A nanobody against a DUF3859 protein from Jannaschia

The target was a DUF3859 domain-containing protein from Jannaschia, possibly a single domain of it, and the site was a surface of strands and neighbouring loops.

Target sequence: MRHRLILATLLACAASLPAQAKVRLVEAGIVCPNDRESAGYRDAPDTEAGRIDLIAEQIEFDLYDRTVPAMEHLSFGFRVQLKADQPETEVTIVVEHPPFGERQVALEQWTQTLVGGESSLNLFTFDYPYEMVPGRWTFSIEIAGQRQVEVPFVVGDRFANANVDQTCLGNLSS

Starting nanobody: QVQLVESGGGLVQVGGSLRLSCVVSGSIFSIEYLGWYRQAPGKRREMVADISSAGDEWYAGSVKGRFTISRDNAKKTSYLQMNNVKPEDTGVYYCRLGDDGLYWGQGTQVTVSS

Folding the sequences together gives this model.
Amino acid sequence: MRHRLILATLLACAASLPAQAKVRLVEAGIVCPNDRESAGYRDAPDTEAGRIDLIAEQIEFDLYDRTVPAMEHLSFGFRVQLKADQPETEVTIVVEHPPFGERQVALEQWTQTLVGGESSLNLFTFDYPYEMVPGRWTFSIEIAGQRQVEVPFVVGDRFANANVDQTCLGNLSS
Amino acid sequence: QVQLVESGGGLVQVGGSLRLSCVVSGSIFSIEYLGWYRQAPGKRREMVADISSAGDEWYAGSVKGRFTISRDNAKKTSYLQMNNVKPEDTGVYYCRLGDDGLYWGQGTQVTVSS
């Protein structure tokens, strides 16, 4: 008689499955400076500037580096995705950086609502001289205060990444 | 050198099925995400499906329930099963290996005809 039952039955195998992520990182990197006009603004009181620009999701990263030079109008950040099985979900984008501005802000955040399977491009653009502070910057995304993804960047001086110069400024030489 | 080679593209009728394969070769330290993007003419590449080394599956909303991704870690291969295809599924399908040093395949054309 075979005991193929294996009592595997007993297998509490269901006992400890790892938690499944609700949001994942799709890509992170740098977008070269450009003069594209904003599609508009919305209020973002938890930022030093008090607002965020509305940007097109179809913008693509020019580099996937995470070493960011302090270059005016350069953007950097991440694209994230809400898992397709999730309901419509409010997410919070959090950018942590060395203190800057008159109020010495070190944490800026804004919210978005995503549907399941939707991705979101989130960029910080150096629009003001006070924003270009060298040091560790971190982009993260949260749901109900729980961190889902965290991406560190290092902001250096204007010449911190020669690949950025080659990619972004090569088009300007003649 | 890391290479990603797609296969299985071609012509498929609306409502039909097609299976894409992507094999990773060369020296690589880890393969966390190995998945599929597509690009239609005049549009940016968009994520279609992705799968982690632990088997966690991610889908674009437009393909959920119709496409299924899988992987074979021993063969370094990702599979995309495309069922009930629609005209908007037409495009070049790229295999992608994510993380730092993002790698792309050359792409395989999928054309959905009526």

Residues are numbered sequentially along each chain, not by an antibody scheme. All structures and outcomes below were computed rather than measured, and remain plausible but unverified.

The site comprised the target's strand from Val23 to Glu27, nearby Val149, and the loop segments Gln20–Lys22, Tyr64–Arg66 and Lys83–Asp85. In the starting model, the binder's Tyr33, Asp50 and Trp58 gathered around target Arg24. Each mutant was made from, and compared with, the best design so far, called the reference.

1. Tyr33→Leu in CDR1, combined with Tyr59→Phe in CDR2, was predicted to weaken binding greatly. In the reference, Tyr33 lay against target Arg24, and Tyr59 made a backbone hydrogen bond to target Gln81. The mutant could not be placed reliably on the target. Since phenylalanine retains the backbone groups, losing the ring at 33 seemed the likelier cause, although the two mutations were not separated.

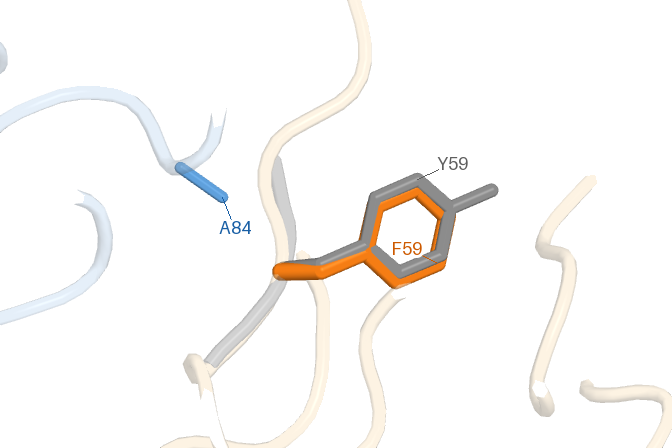
Tyr59→Phe is shown on the reference pose near target Ala84, with the old side chain gray, the new one orange and the target blue. Only one of the repeated predictions is pictured each time, with dashes for its possible hydrogen bonds; a bond that most other predictions lack is treated as absent in the text.

2. With Ser52→Asn in CDR2, predicted binding was stronger, and the mutant became the reference. Serine had made no consistent contact, and asparagine only grazed target Ala21. Elsewhere, binder Tyr33 gained packing against target Leu25 and a hydrogen bond to its backbone, while binder Met47 moved from target Gln81 to Arg24. Binder Arg44 left target Gln58 and the like-charged Arg79. The benefit probably came from this resettling of the interface.

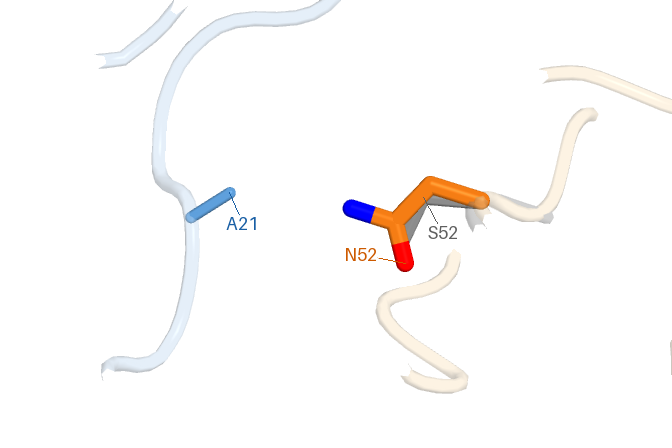
Ser52→Asn is shown beside target Ala21, with the earlier binder laid onto the new pose.

3. The mutant carrying Phe29→Ser in CDR1 and Asp99→Asn in CDR3 came out ahead in the prediction, and both mutations were kept. Neither residue at 29 engaged the target steadily, and both residues at 99 made a backbone hydrogen bond to target Arg66. Binder Asp100 newly rested against that arginine, which may have helped, but neither mutation could be credited alone.

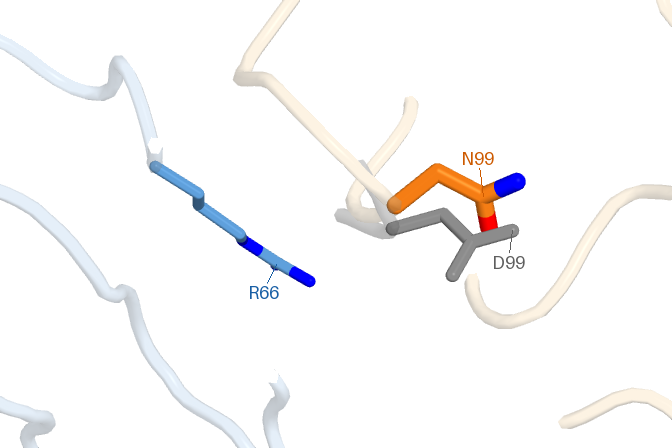
Asp99→Asn is shown with target Arg66.

4. Tyr33→Ile, together with Leu102→Ile in CDR3, ranked far worse. Tyr33 had contacted target Arg24 and Leu25, and Leu102 had lain against target Tyr64; the mutant gave no dependable binding geometry. Isoleucine branches close to the backbone and offers neither a flat face nor a hydroxyl, so the change at 33 was chemically the more suspect.

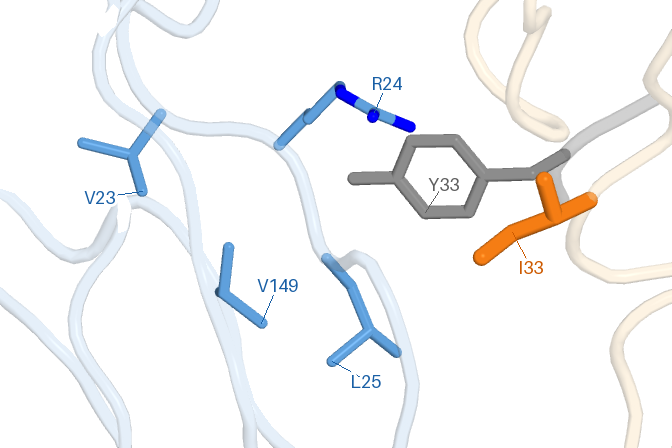
Tyr33→Ile is shown with target Val23, Arg24, Leu25 and Val149.

5. Tyr59→Trp was predicted to bind worse. Both rings made only glancing contact with target Ala84, so the larger one added no useful packing. Binder Arg44 even gained a salt bridge to target Glu60, and the contacts did not explain the decline.

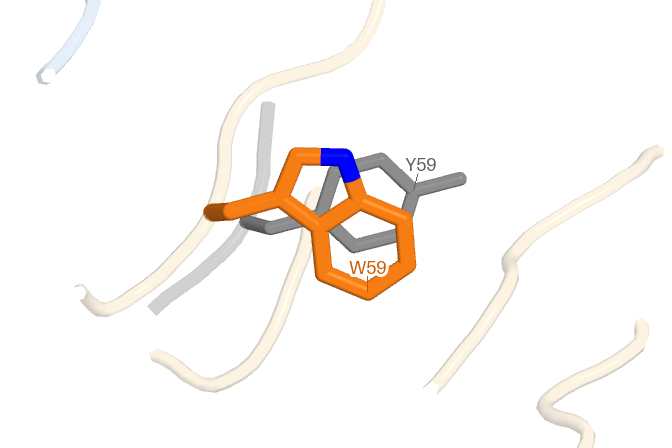
Tyr59→Trp is shown, with no target residue near enough to be drawn.

6. After Tyr33→Phe and Leu102→Gln, predicted binding was much weaker. Phenylalanine still covered target Arg24 and Leu25 but, lacking the hydroxyl, lost the hydrogen bond to the Leu25 backbone. Glutamine still met target Tyr64, though with a polar amide in place of a hydrocarbon. Either an uncompensated loss at 33 or a poorer partner for the target's aromatic ring could have been responsible.

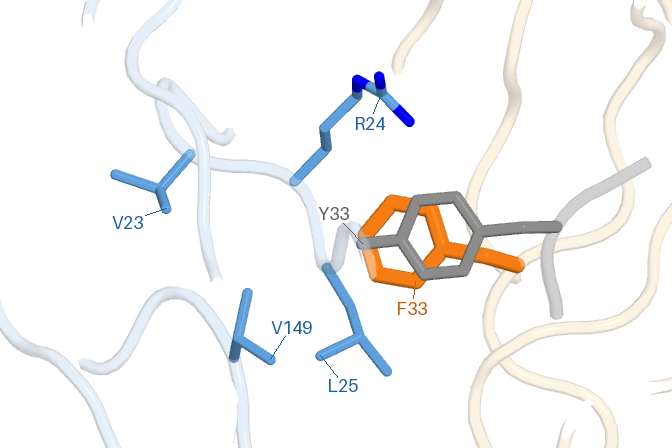
Tyr33→Phe is shown among target Val23, Arg24, Leu25 and Val149.

7. Trp58→Phe in CDR2 and Gly98→Leu in CDR3 were together predicted to strengthen binding, and both passed into the reference. The smaller ring preserved the packing against target Ala21, Val23, Arg24 and Lys83. Where glycine had made no lasting contact, leucine reached target Leu25 and Glu27. This added coverage of the strand was a plausible source of the gain, though its effect was not isolated.

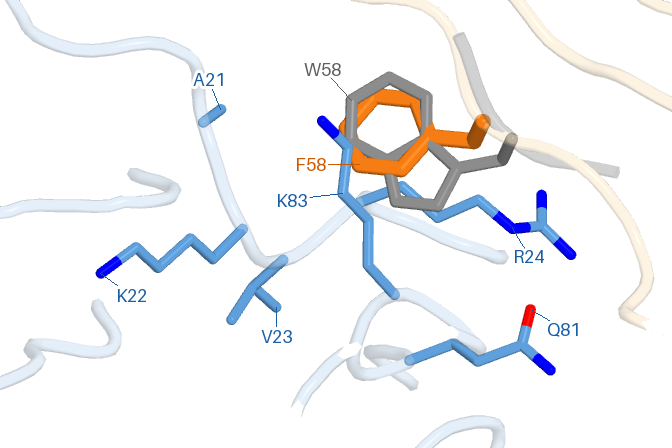
Trp58→Phe is shown with target Ala21 to Arg24, Gln81 and Lys83.

8. Phe58→Asp came out far behind in the prediction. Aspartate formed a salt bridge with target Arg24 and still touched Lys83, but gave up Ala21 and Val23, and binder Asp56 also lost its packing against target Ala21. Despite the basic surroundings, an ion pair apparently could not repay the lost nonpolar contact and the cost of stripping water from a carboxylate.

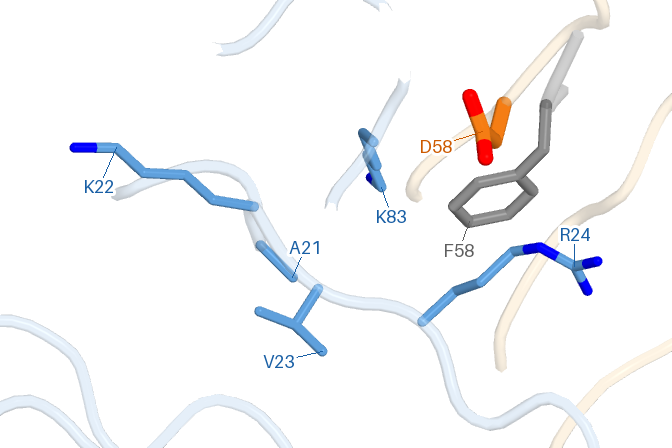
Phe58→Asp is shown with target Ala21 to Arg24 and Lys83.

9. Ala54→Gly in CDR2, paired with Asn99→Asp, left predicted binding about the same, and the reference stood. Position 54 had no steady partner in either form. Aspartate at 99 kept the backbone hydrogen bond to target Arg66, although binder Asp100 no longer lay against that residue. Neither the amide at 99 nor the Asp100 contact therefore appeared essential.

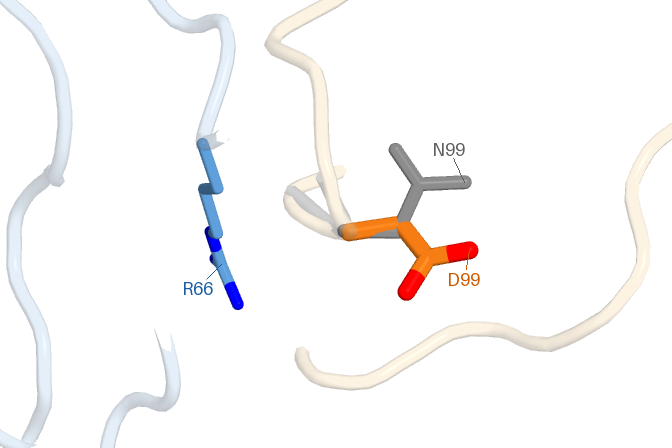
Asn99→Asp is shown beside target Arg66.

10. The mutant with Tyr59→Asn and, in CDR3, Gly101→Arg ranked about level with the reference and was not adopted. Before and after, position 59 only brushed target Ala84, and position 101 only brushed target Tyr64. Such different side chains were probably tolerated because they lay at the rim, where polar groups can remain in water.

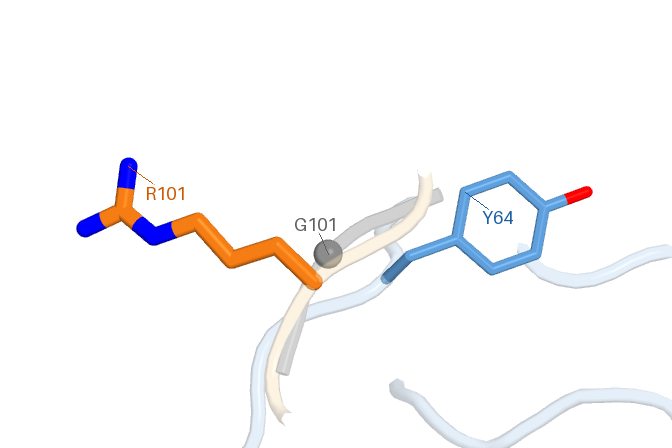
Gly101→Arg is shown near target Tyr64.

11. Tyr33→Trp made no appreciable difference to predicted binding and was not kept. The indole lay against target Arg24 and Leu25 without the hydrogen bond to the Leu25 backbone. Binder Glu57 gained a backbone hydrogen bond to target Lys83, and Phe58 reached target Lys22, while binder Asp56 and Asp100 lost packing against target Gln20 and Arg66, respectively. The tyrosine's hydrogen bond was thus dispensable here, perhaps because the broader ring or the new contacts compensated.

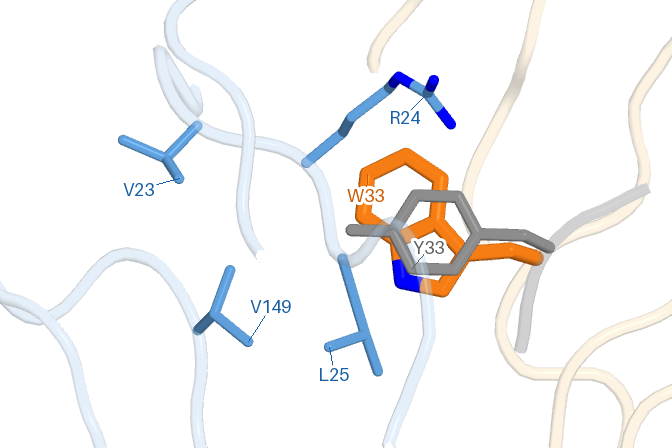
Tyr33→Trp is shown with target Val23, Arg24, Leu25 and Val149.

12. Combining Asp50→Val in CDR2 with Gly101→Leu gave much weaker predicted binding. No trustworthy arrangement of the complex emerged. Valine could not replace the salt bridge from Asp50 to target Arg24, whereas Gly101 had only skimmed target Tyr64. Since position 101 had already accommodated arginine, the lost charge was the likelier cause, although harm from leucine was not excluded.

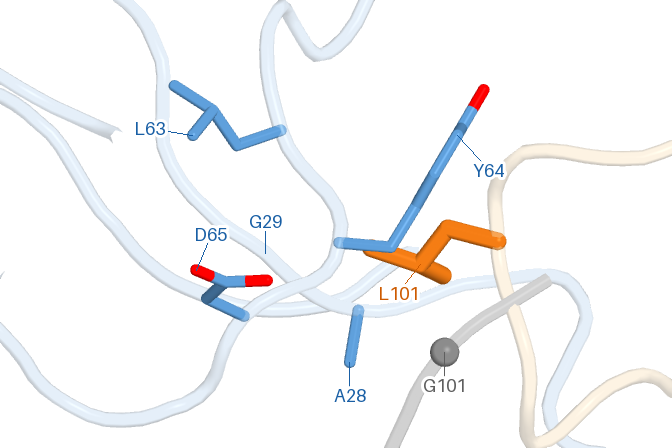
Gly101→Leu is shown on the reference pose with target Ala28, Gly29, Leu63, Tyr64 and Asp65.

13. With Asp100→Glu and Leu102→Phe, both in CDR3, the ranking was essentially unchanged, and the reference was retained. Glutamate exchanged packing against target Arg66 for light contacts along Tyr64, Asp65 and Arg66. Phenylalanine stayed against target Tyr64 and also reached Glu27. Both effects may have been small, or they may have cancelled.

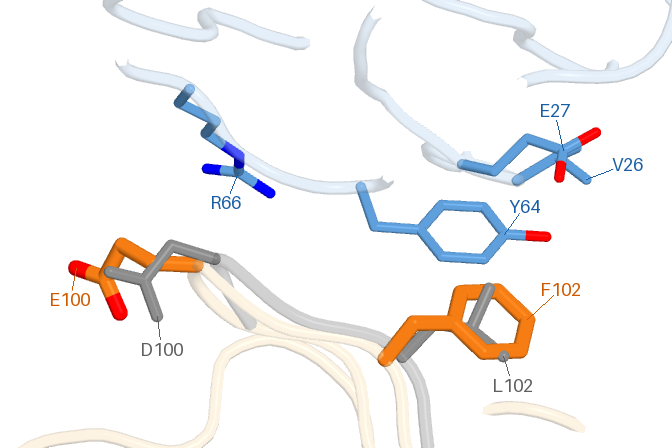
Leu102→Phe and Asp100→Glu are shown with target Val26, Glu27, Tyr64 and Arg66.

14. Phe58→Asn was predicted to bind far worse. The phenyl ring had spanned target Ala21, Val23, Arg24 and Lys83, and without it the model found no convincing placement. As a neutral amide had now fared poorly alongside aspartate, the common fault was probably the loss of a broad nonpolar surface rather than charge.

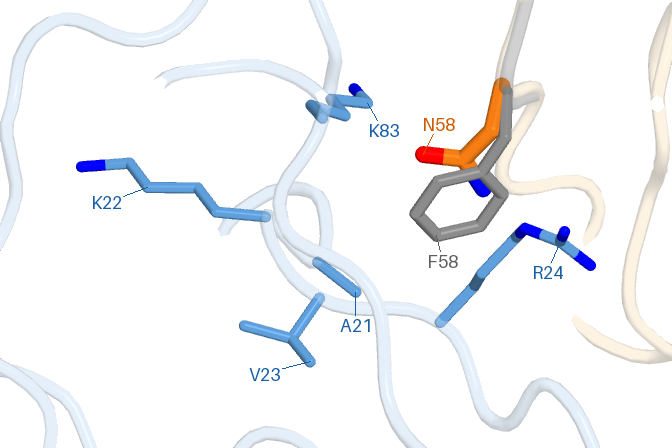
Phe58→Asn is shown on the reference pose with target Ala21 to Arg24 and Lys83.

15. Phe58→Met with Leu98→Ala ranked far worse than the reference. The mutant's position on the target was uncertain. Methionine is nonpolar but lacks the rigid face that had met target Val23 and Arg24, and alanine was probably too short to reach target Leu25 and Glu27. The penalty could not be divided between them.

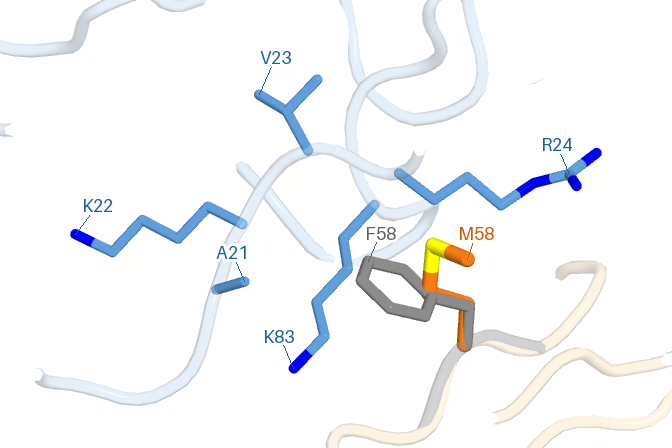
Phe58→Met is shown on the reference pose beside target Ala21 to Arg24 and Lys83.

16. Asn99→Asp and Leu102→Val left predicted binding much as it was, and neither was carried forward. The backbone hydrogen bond from 99 to target Arg66 persisted, valine still rested on target Tyr64, and the binder's framework Lys64 gained packing against target Asp85. Position 102 thus seemed to accept nonpolar side chains of several sizes.

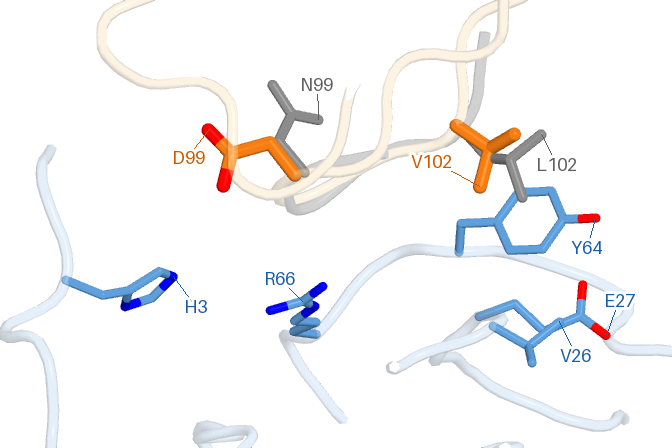
Leu102→Val and Asn99→Asp are shown with target His3, Val26, Glu27, Tyr64 and Arg66.

The best design overall was mutant 7, which carried Phe29→Ser, Ser52→Asn, Trp58→Phe, Gly98→Leu and Asp99→Asn. It ranked far better than the starting nanobody, and its interface was modelled with confidence.

Final sequence: QVQLVESGGGLVQVGGSLRLSCVVSGSISSIEYLGWYRQAPGKRREMVADINSAGDEFYAGSVKGRFTISRDNAKKTSYLQMNNVKPEDTGVYYCRLLNDGLYWGQGTQVTVSS

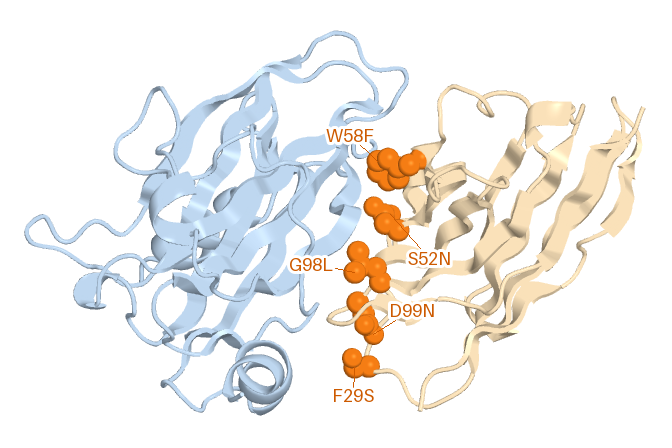
The whole final complex is shown with the target pale blue, the binder pale orange and the side chains that differ from the start as orange spheres.

The predictions favored a binder that enclosed target Arg24, with aromatic rings at 33 and 58 and a carboxylate at 50, supported by packing from framework Met47 and a hydrogen bond from framework Tyr37. Tyrosine or tryptophan served at 33, and phenylalanine or tryptophan at 58. Binder Asp56, Tyr33 and Arg96 also hydrogen-bonded to the target backbone at Ala21, Leu25 and Val26, respectively, while binder Glu32 and Lys64 formed outlying salt bridges with target Arg66 and Asp85.

Around this core, the predictions favored asparagine at 52 and, on the evidence of paired mutations, leucine at 98 against the target strand and a nonpolar residue at 102 against target Tyr64. Positions 54 and 99 to 101 allowed some variation. The clearest things to avoid were small polar residues at 58, even one offering a salt bridge, and tryptophan at 59. Leucine, isoleucine or phenylalanine at 33, loss of the acid at 50, and methionine at 58 with alanine at 98 were also disfavored, though each was seen only in a double mutant.